Designing a minibinder for a Xanthomonas DUF3471 domain-containing protein

The binder covers a surface of this Xanthomonas DUF3471 domain-containing protein built mainly from beta strands, where aromatic and aliphatic side chains lie among charged ones. None of these binders has been made or assayed; all structures and outcomes are computed.

Target sequence: MTASRSIRSTGYAMLSGRHRFYVQERDKAERLDGQADFTTVWKFADGRWRMHRVLSYAHGPVPYTPPPRTTTLPVAVLQRYAGRYRSPRIGIIQIAVAGDHLTLTAGSFIATLYPQSTTRFFAMERDLRFDFETNGDGLSKTLVVYENGVVSERAMRDDPAAREE

Starting binder, 86 residues: GIVARLSFRLRFRHRGRTYVADVDVTVFDDGSYITDLDTPLPIHFDARDLILYGPENLEEAYIDDNGDFVIVFRGARVRTEVVELR

A model of the two together, with the target as the first chain:
Amino acid sequence: MTASRSIRSTGYAMLSGRHRFYVQERDKAERLDGQADFTTVWKFADGRWRMHRVLSYAHGPVPYTPPPRTTTLPVAVLQRYAGRYRSPRIGIIQIAVAGDHLTLTAGSFIATLYPQSTTRFFAMERDLRFDFETNGDGLSKTLVVYENGVVSERAMRDDPAAREE
Amino acid sequence: GIVARLSFRLRFRHRGRTYVADVDVTVFDDGSYITDLDTPLPIHFDARDLILYGPENLEEAYIDDNGDFVIVFRGARVRTEVVELR
């Protein structure tokens, strides 16, 4: 077991550290919920170490490290995604080309988007992923936003042609 | 009623500094608990974030096939991945 020899004689062992925790509520997908310090107390019983108590404290978000930037897209491809999208929950999302990448503006929130593939992007600032869904002509119709791996927005293109019946 | 009184000495890091806090925990028969921290902690450490899991309030506790600690608490499954041991 993970207990040190120095504490084996008492029938109890302690481990301390930091853990990342994932929460799964009934009938829902597991999600990354954060990280915290922990102290676990183990009790030796019935010939084995059993977890007896866990203290979890100093909770906070998991620090974000963006993916490496290994994909480059032509400006013409980036320009196909630029435009105005509308999310029912948060309103207008503006996508613009900035050199070799895209920028996103939604209210006061600003993000820097780099490609992972032709249609999928990641933010530099937070664990956000973006999937530009296109129709057969390559024009982007829907922007799907993933926050911490879970779909958080589906925003339809909001230009005069896309808004008409 | 009270079913346990526990005392711990916690060591943790916050913004690169190491802190030590003594905490007393009183556990009640319905699985609820009260904590008593004996020292003011760093401004950004909130003692209300201290959560106790134990036999009085856990539904399940086990180690999964990947070595991750898993508990079931108030109807939710919490899987933990250790990122640092002290």
């Amino acid at each position: 077991m993970t207990a040190s020899r120095s504490i084996r004689s008492t029938g109890y062992a302690m481990l301390s550290g930091r853990h990342r925790f994932y929460v799964q509520e009934r009938d829902k997908a597991e999600r990354l919920d954060g990280q915290a310090d922990f102290t676990t107390v183990w009790k030796f019983a019935d010939g084995r170490w059993r977890m007896h108590r866990v203290l979890s404290y100093a909770h906070g978000p998991v620090p974000y490290t963006p993916p490496p930037r290994t994909t480059t897209l032509p400006v013409a491809v980036l320009q196909r995604y630029a435009g105005r999208y509308r999310s029912p929950r948060i309103g207008i999302i503006q996508i613009a080309v900035a050199g070799d990448h895209l920028t996103l503006t939604a209210g006061s929130f600003i993000a820097t988007l780099y490609p992972q593939s032709t249609t999928r992007f990641f933010a530099m600032e937070r664990d956000l992923r973006f999937d530009f869904e296109t129709n057969g002509d390559g024009l982007s119709k829907t922007l799907v936003v993933y926050e911490n791996g879970v779909v958080s927005e589906r925003a339809m293109r909001d230009d005069p042609a896309a808004r008409e019946e | 009623g009270i079913v346990a009184r526990l005392s711990f000495r916690l060591r943790f890091r916050h913004r690169g500094r190491t802190y030590v806090a003594d905490v007393d925990v009183t556990v009640f028969d319905d699985g609820s608990y009260i904590t008593d921290l004996d020292t003011p902690l760093p401004i950004h450490f909130d003692a209300r974030d201290l959560i106790l899991y134990g036999p009085e309030n856990l539904e399940e506790a086990y180690i999964d096939d990947n070595g991750d600690f898993v508990i079931v608490f108030r109807g939710a499954r919490v899987r933990t991945e250790v990122v640092e041991l002290r």

Substitutions always refer to the binder, and their contact partners belong to the target. Each trial is compared with the baseline, the best design so far.

Trial 1. What do Leu6Asn, Phe8Met and Glu81Leu do together? Leu6 rests against target Arg53, and Phe8 against Val41 and Leu55. Glu81 pairs backbones and forms a salt bridge with target Arg20, and hydrogen-bonds to Tyr22.

Result: Predicted affinity decreases sharply, and the starting design remains the baseline. The variant cannot be placed reliably, so its contacts are unknown.

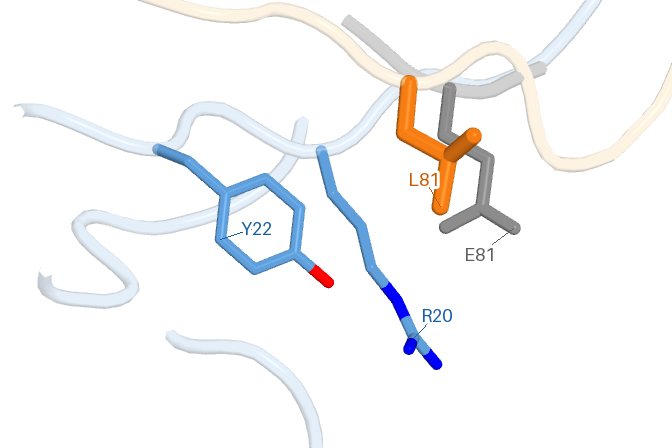
Glu81Leu beside target Arg20 and Tyr22, with the old side chain gray, the new one orange and target residues blue. Each close-up shows one of several predicted models, with close polar atoms joined by dashes; the discussion ignores those that don't recur across predictions.

Trial 2. How do Leu10Phe, Arg11Ile, Leu50Lys and Gly54Gln fare? Both leucines lean on target Tyr57, which Arg11 grazes. Gly54 brushes target His52 and Arg53.

Result: The set is strongly disfavored by the calculation and discarded. No dependable complex emerges, though a charged lysine may be a poor replacement for leucine against a ring.

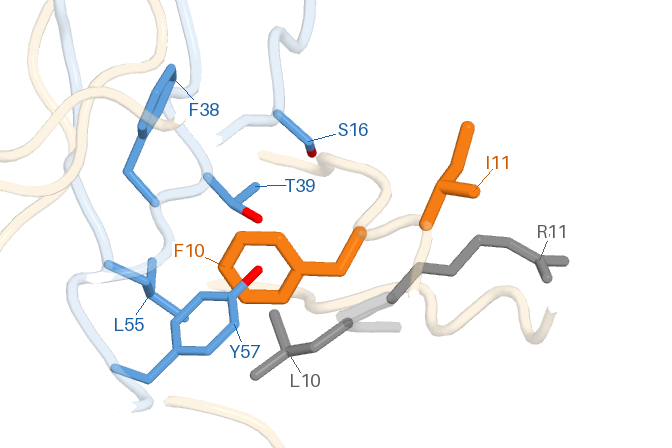
Leu10Phe and Arg11Ile overlaid on the baseline pose, with target Phe38, Leu55 and Tyr57.

Trial 3. What follows from Leu6Val, Phe8Tyr and Leu10Phe? These first-strand positions touch target Arg53, Val41 with Leu55, and Tyr57, respectively.

Result: They are expected to reduce affinity greatly and are dropped. The binding mode is unresolved, even though all three side chains remain largely hydrophobic.

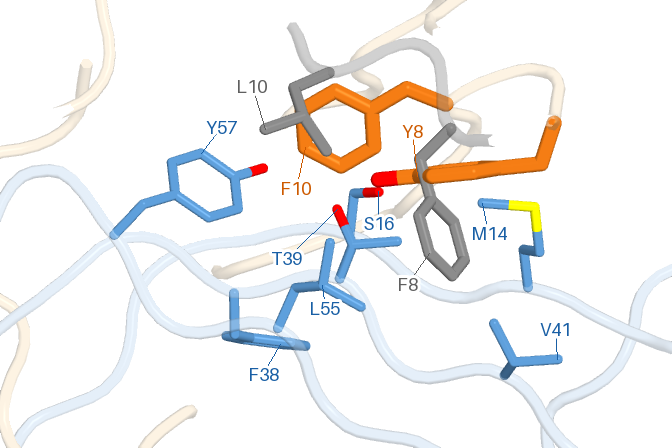
Phe8Tyr and Leu10Phe overlaid on the baseline pose, with target Val41, Leu55 and Tyr57.

Trial 4. What about Val23Ile, Val83Glu and Glu84Gly? Binder Val23 has no regular partner. Val83 and Glu84 make backbone hydrogen bonds with target Arg18, and Val83 lies against Arg18 and Arg20.

Result: The combination is predicted to be very damaging and is not kept. Placement is uncertain; losing a strand-favoring valine and adding a flexible glycine might loosen the pairing.

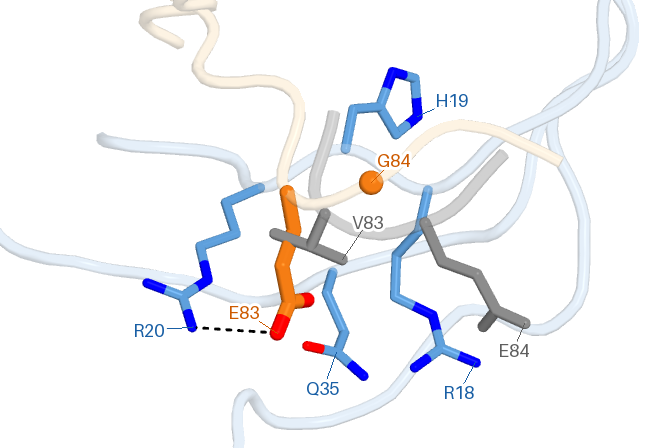
Val83Glu and Glu84Gly near target Arg18, His19 and Arg20.

Trial 5. How does the complex respond to Arg79Tyr, Glu84Tyr and Leu85Ile? Arg79 has backbone and side-chain contact with target Tyr22 and a salt bridge to Glu30. Glu84 pairs with target Arg18, while Leu85 skims Ser16, Gly17 and Phe38.

Result: Predicted affinity falls steeply, so the baseline stands. There is no trustworthy arrangement from which to read a cause.

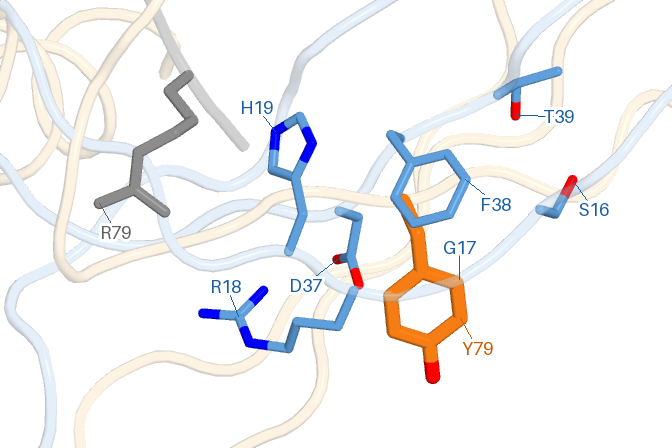
Arg79Tyr overlaid on the baseline pose, with target Arg18, His19 and Phe38.

Trial 6. What comes of Arg11Tyr, Ile51Val, Phe69Arg and Glu81Lys? Arg11 grazes target Tyr57, Ile51 pairs with Ser56 and touches His59, Phe69 meets Met51, and Glu81 holds Arg20 and Tyr22.

Result: This variant is predicted to destabilize the complex severely and is set aside. Its position is unclear, but a positive charge replacing an aromatic ring beside methionine could be costly.

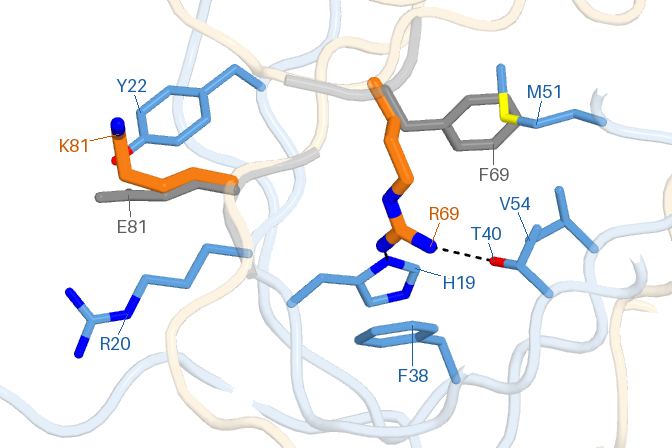
Phe69Arg and Glu81Lys with target Arg20, Tyr22 and Met51.

Trial 7. Where do Val23Trp, Glu81Tyr and Val82Gln lead? Binder Val23 lacks a steady contact, Glu81 engages target Arg20 and Tyr22, and Val82 sits against Phe38.

Result: A large loss of affinity is expected, and nothing carries forward. The model finds no convincing fit; polar glutamine may suit target Phe38 less well than valine does.

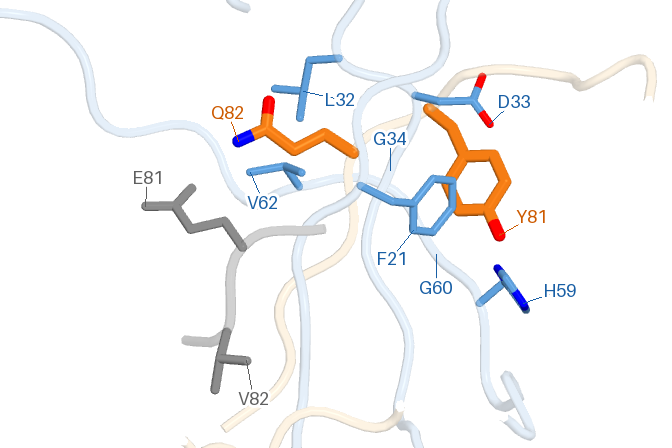
Glu81Tyr and Val82Gln overlaid on the baseline pose, with target Phe21, Asp33 and His59.

Trial 8. What is the effect of Arg13Ser, Phe69Pro, Glu81Lys and Glu84Asp? In order, the original residues lightly touch target Asp37, rest on Met51, bond to Arg20 and Tyr22, and pair with Arg18.

Result: The calculation heavily disfavors them, leaving the baseline unchanged. Contacts cannot be assigned, although proline, lacking an amide hydrogen, could disrupt the binder's fifth strand.

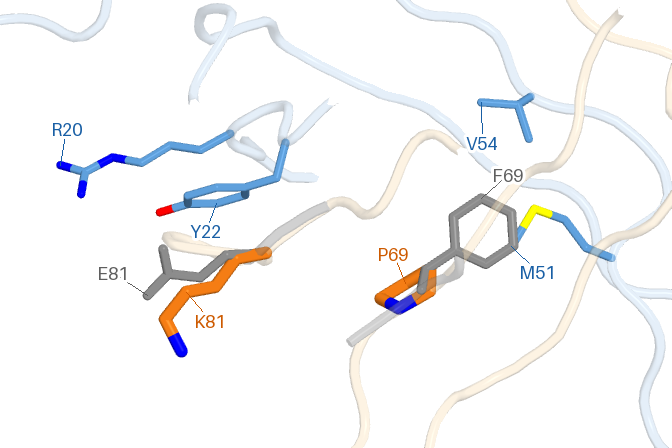
Glu81Lys and Phe69Pro with target Arg20, Tyr22 and Met51.

Trial 9. How do Leu10Val, Pro55Tyr, Gly75Trp and Glu81Gly perform? Leu10 contacts target Tyr57, and Glu81 contacts Arg20 and Tyr22. In the binder's loops, Pro55 lies against target His52 and Arg53, and Gly75 brushes Arg26.

Result: Predicted affinity drops markedly, and the set is abandoned. The geometry is undetermined; exchanging glycine and proline for large aromatics might distort the loops.

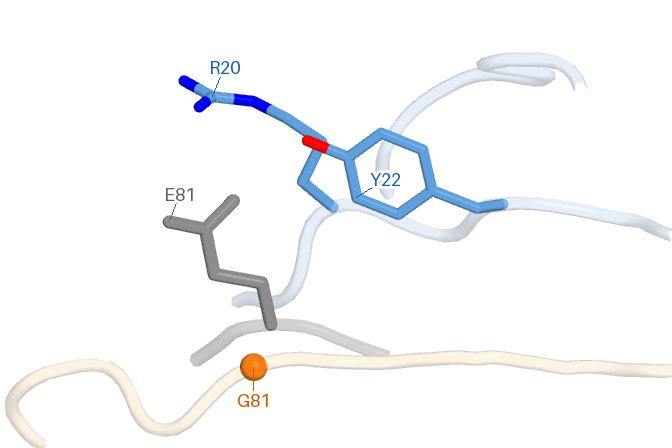
Glu81Gly overlaid on the baseline pose, with target Arg20 and Tyr22.

Trial 10. What happens with Arg13Ile, Arg77Phe, Glu81Leu and Glu84Asp? Arg13 skims target Asp37, and Arg77 pairs with Gln24 and forms a salt bridge with Glu30. Glu81 and Glu84 run alongside target Tyr22, Arg20 and Arg18.

Result: These are predicted to be highly damaging and are not retained. Salt-bridging side chains are removed, but without a credible structure their role is unproven.

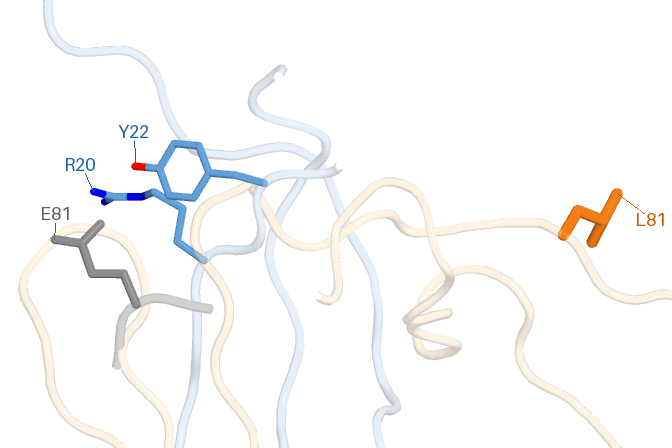
Glu81Leu overlaid on the baseline pose, with target Arg20 and Tyr22.

Trial 11. What do Phe8His, Phe12Tyr and Asp49Glu bring? Phe8 covers target Val41 and Leu55, Phe12 meets Asp37 and Tyr57, and the backbone of Asp49 hydrogen-bonds to His59.

Result: Affinity is expected to fall substantially, so the baseline holds. No orientation is well supported; histidine may be too polar for the valine and leucine patch.

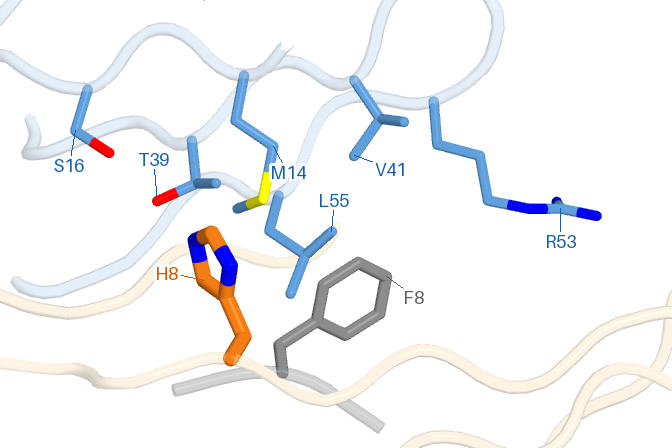
Phe8His overlaid on the baseline pose, with target Val41, Arg53 and Leu55.

Trial 12. How does the design take Leu10Phe, Phe12Pro and Glu84Lys? Leu10 and Phe12 share target Tyr57, Phe12 also touches Asp37, and Glu84 pairs with Arg18.

Result: The trio is strongly disfavored by the calculation and dropped. Docking is again uncertain. Every variant carrying Leu10Phe fares poorly, but none isolates it.

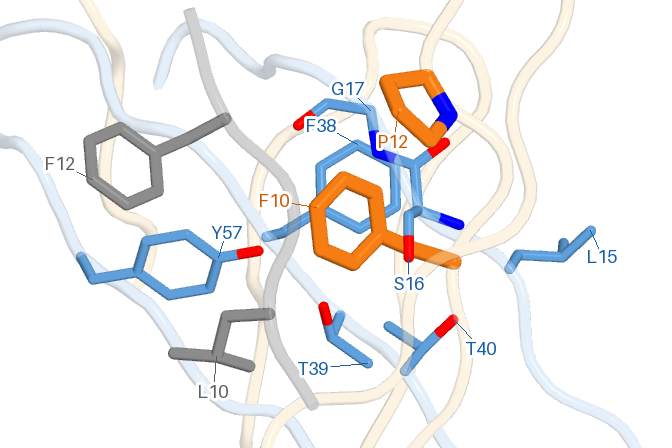
Leu10Phe and Phe12Pro overlaid on the baseline pose, with target Phe38 and Tyr57.

Trial 13. What changes with Thr35Ser, Asp49Tyr and Leu52Arg? Thr35, in the third strand, has no steady partner. In the helix, the Asp49 backbone bonds to target His59, and Leu52 rests on Leu55.

Result: Predicted affinity increases greatly, and this variant becomes the baseline. The binder shifts, giving up first-strand contacts with target Arg53, Leu55 and Tyr57. Its third strand now pairs with the target, Ser35 with Val54 and Tyr33 with Ser56, while Ser32 meets Tyr57.

Binder Tyr49 lies against target Phe21, Val23 and Asp33 and hydrogen-bonds to Asp33. Arg52 forms a salt bridge with that aspartate, despite the like charge of target Arg31 nearby. A ring on the hydrophobic patch and a positive charge by the acid plausibly anchor the new pose, though the substitutions are not tested separately.

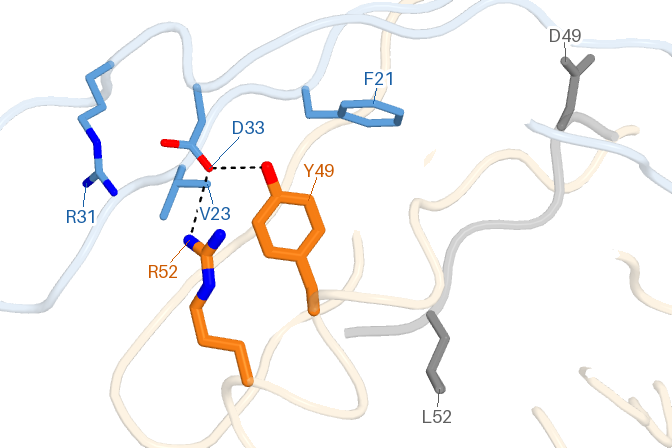
Asp49Tyr and Leu52Arg with target Phe21, Val23, Arg31 and Asp33, the old binder overlaid on the new pose.

Trial 14. What do Tyr33Met, Phe45Trp, Glu81Leu and Arg86His do here? Tyr33 pairs with target Ser56 and touches it and His59, while Phe45 grazes Phe21. Glu81 pairs with target Arg20 and lies against Tyr22, hydrogen-bonding to it. Arg86 pairs with and touches target Ser16.

Result: They are predicted to be tolerated, with no clear gain, and the baseline stays. Met33 loses target His59, and Leu81 loses the bond to Tyr22 but still touches it. Trp45 remains peripheral, His86 adds contact with target Gly17, and Val78 reaches Val23. The backbone bonds all survive, which probably explains the tolerance.

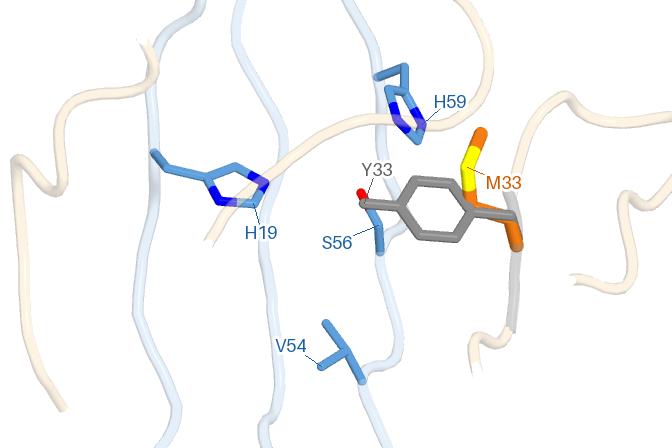
Tyr33Met with target Val54, Ser56 and His59.

Trial 15. What follows from Ser32Gln, Ile34Val, Arg48Met and Arg79Asp? Ser32 touches target Tyr57, Ile34 touches Arg53 and Leu55, and Arg48 touches His59. Arg79 pairs with and leans on target Tyr22 and forms a salt bridge with Glu30.

Result: The set is predicted to destabilize the complex greatly and is discarded. Gln32 and Met48 have no steady partners, Val34 only grazes target Arg53, and Asp79 pairs with Arg20 instead of Tyr22. The bonds from binder Tyr33 to target Ser56 and binder Tyr53 to target Glu25 disappear. Both strand pairings seem disturbed, perhaps through lost packing and an acid introduced near target Glu30.

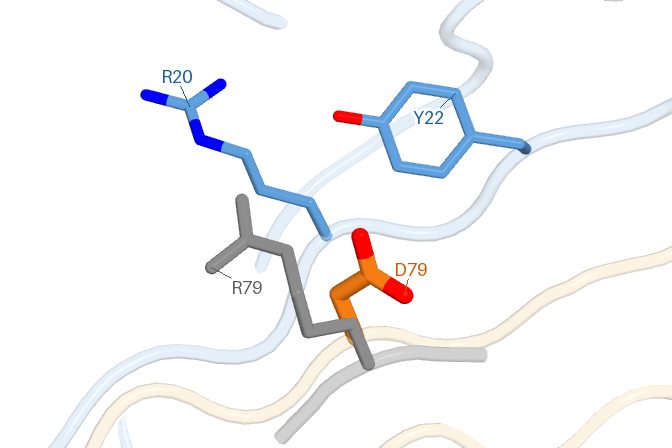
Arg79Asp with target Arg20 and Tyr22, the old binder overlaid on the new pose.

Trial 16. How do Gly1Met, Tyr33His, Asp46Asn and Arg79Leu fare? Gly1 has no regular contact, Tyr33 engages target Ser56 and His59, Asp46 lies against Phe21, and Arg79 holds Tyr22 and Glu30.

Result: Together they are expected to enhance affinity and form the new baseline. Asn46 keeps target Phe21 and adds hydrogen bonds to Ser56 and His59. His33 retains target Ser56, Leu79 retains Tyr22 without the salt bridge, and Met1 stays unengaged. Binder His44 gains packing with target His19, and Tyr53 with Val23 and Glu25, while Arg48 leaves His59. A neutral amide that both donates and accepts hydrogen bonds may help at position 46, but the credit cannot be divided.

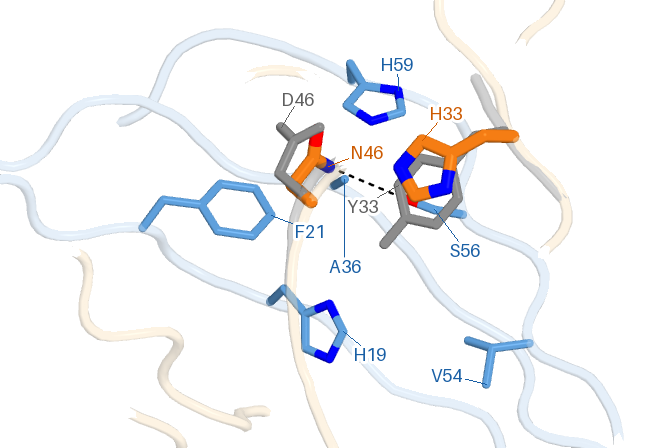
Tyr33His and Asp46Asn with target Phe21, Ser56 and His59.

Trial 17. What about Leu37Tyr, Arg52Lys, Tyr53Phe and Leu79Ile? Leu37 pairs with target His52 and contacts Met51 and Arg53. Arg52 forms its salt bridge with target Asp33, binder Tyr53 touches Val23 and Glu25 and hydrogen-bonds to the latter, and Leu79 pairs with and rests on Tyr22.

Result: Predicted affinity decreases, and the baseline is kept. Tyr37 trades target Arg53 for Val54. Lys52 loses the salt bridge yet stays near target Arg31, Phe53 lacks the hydroxyl that bonded to Glu25, and Ile79 keeps only its backbone pairing. Asn46 also loses its bond to target Ser56. Even conservative substitutions can remove specific contacts, which likely accounts for the decline.

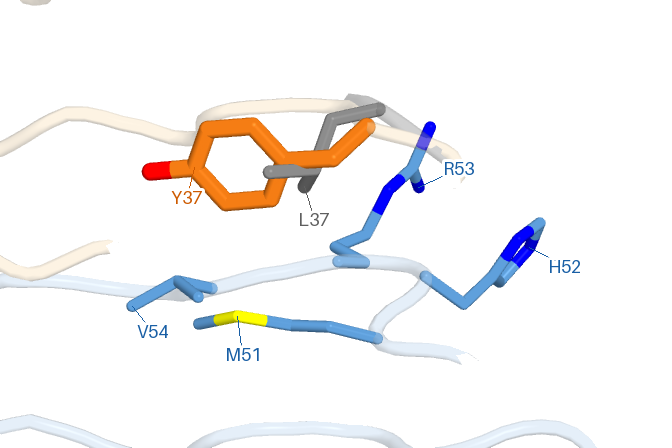
Leu37Tyr with target Met51, His52, Arg53 and Val54.

Trial 18. What is the effect of Gly75Arg, Leu79Arg and Glu81Arg? These positions pair backbones with target Arg26, Tyr22 and Arg20, respectively. Leu79 and Glu81 also lie against target Tyr22, to which Glu81 hydrogen-bonds.

Result: Predicted affinity is essentially unchanged, so the baseline remains. All the pairings persist, and Arg79 still touches target Tyr22 while restoring the Glu30 salt bridge. Arg81 loses target Tyr22, and binder Tyr53 no longer rests on Glu25. The gains and losses may cancel.

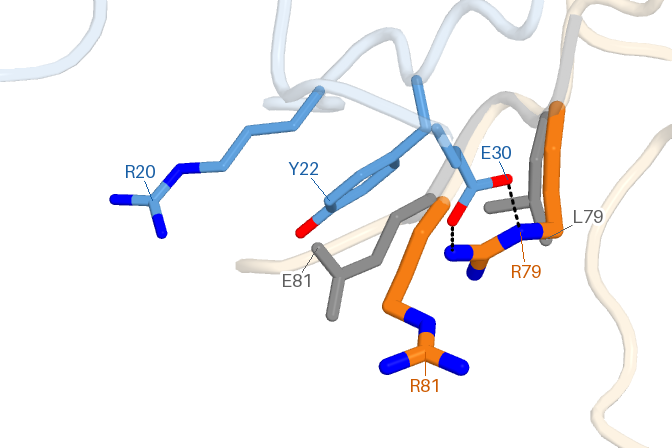
Leu79Arg and Glu81Arg with target Arg20, Tyr22 and Glu30.

The best design overall comes from trial 16. It carries Thr35Ser, Asp49Tyr and Leu52Arg, plus Gly1Met, Tyr33His, Asp46Asn and Arg79Leu. Its interface is modelled with confidence, and its predicted affinity is far above that of the starting design.

Final binder: MIVARLSFRLRFRHRGRTYVADVDVTVFDDGSHISDLDTPLPIHFNARYLIRYGPENLEEAYIDDNGDFVIVFRGARVLTEVVELR

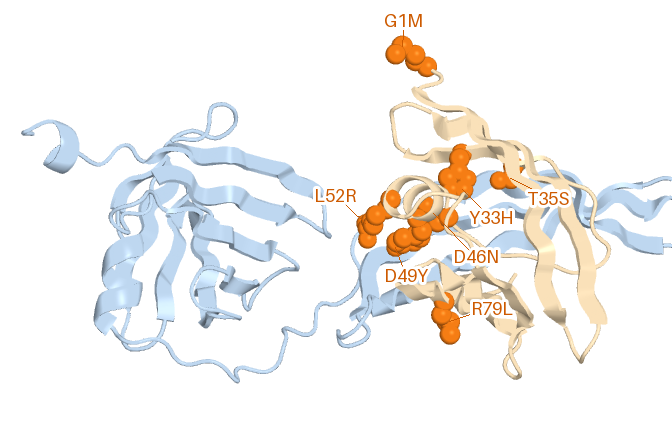
The final complex, with the target pale blue, the binder pale orange and side chains that differ from the start as orange spheres.

The predictions favor a binder that pairs backbones with two target strands: binder positions 75 to 86 along target Arg26 to Ser16, and positions 33 to 39 along target Ser56 to Met51. Between them, they favor tyrosine at binder position 49 over target Phe21 and Val23, arginine at 52 for Asp33, tyrosine at 53 for Glu25, and asparagine at 46 for Ser56 and His59. In the final model, binder Asp36 and Asp38 also complement target Arg53 and Arg50, and Val82 covers Phe38.

Position 79 appears to need a side chain that lies against target Tyr22, as leucine and arginine do, while positions 33, 75 and 81 accept some variety in the final pose. Since every trial combines substitutions, these preferences are inferences. The calculations argue against aspartate at 79, disturbing the packing at 32 and 34, putting proline into strands, and giving up the helix's bonds to target Asp33 and Glu25.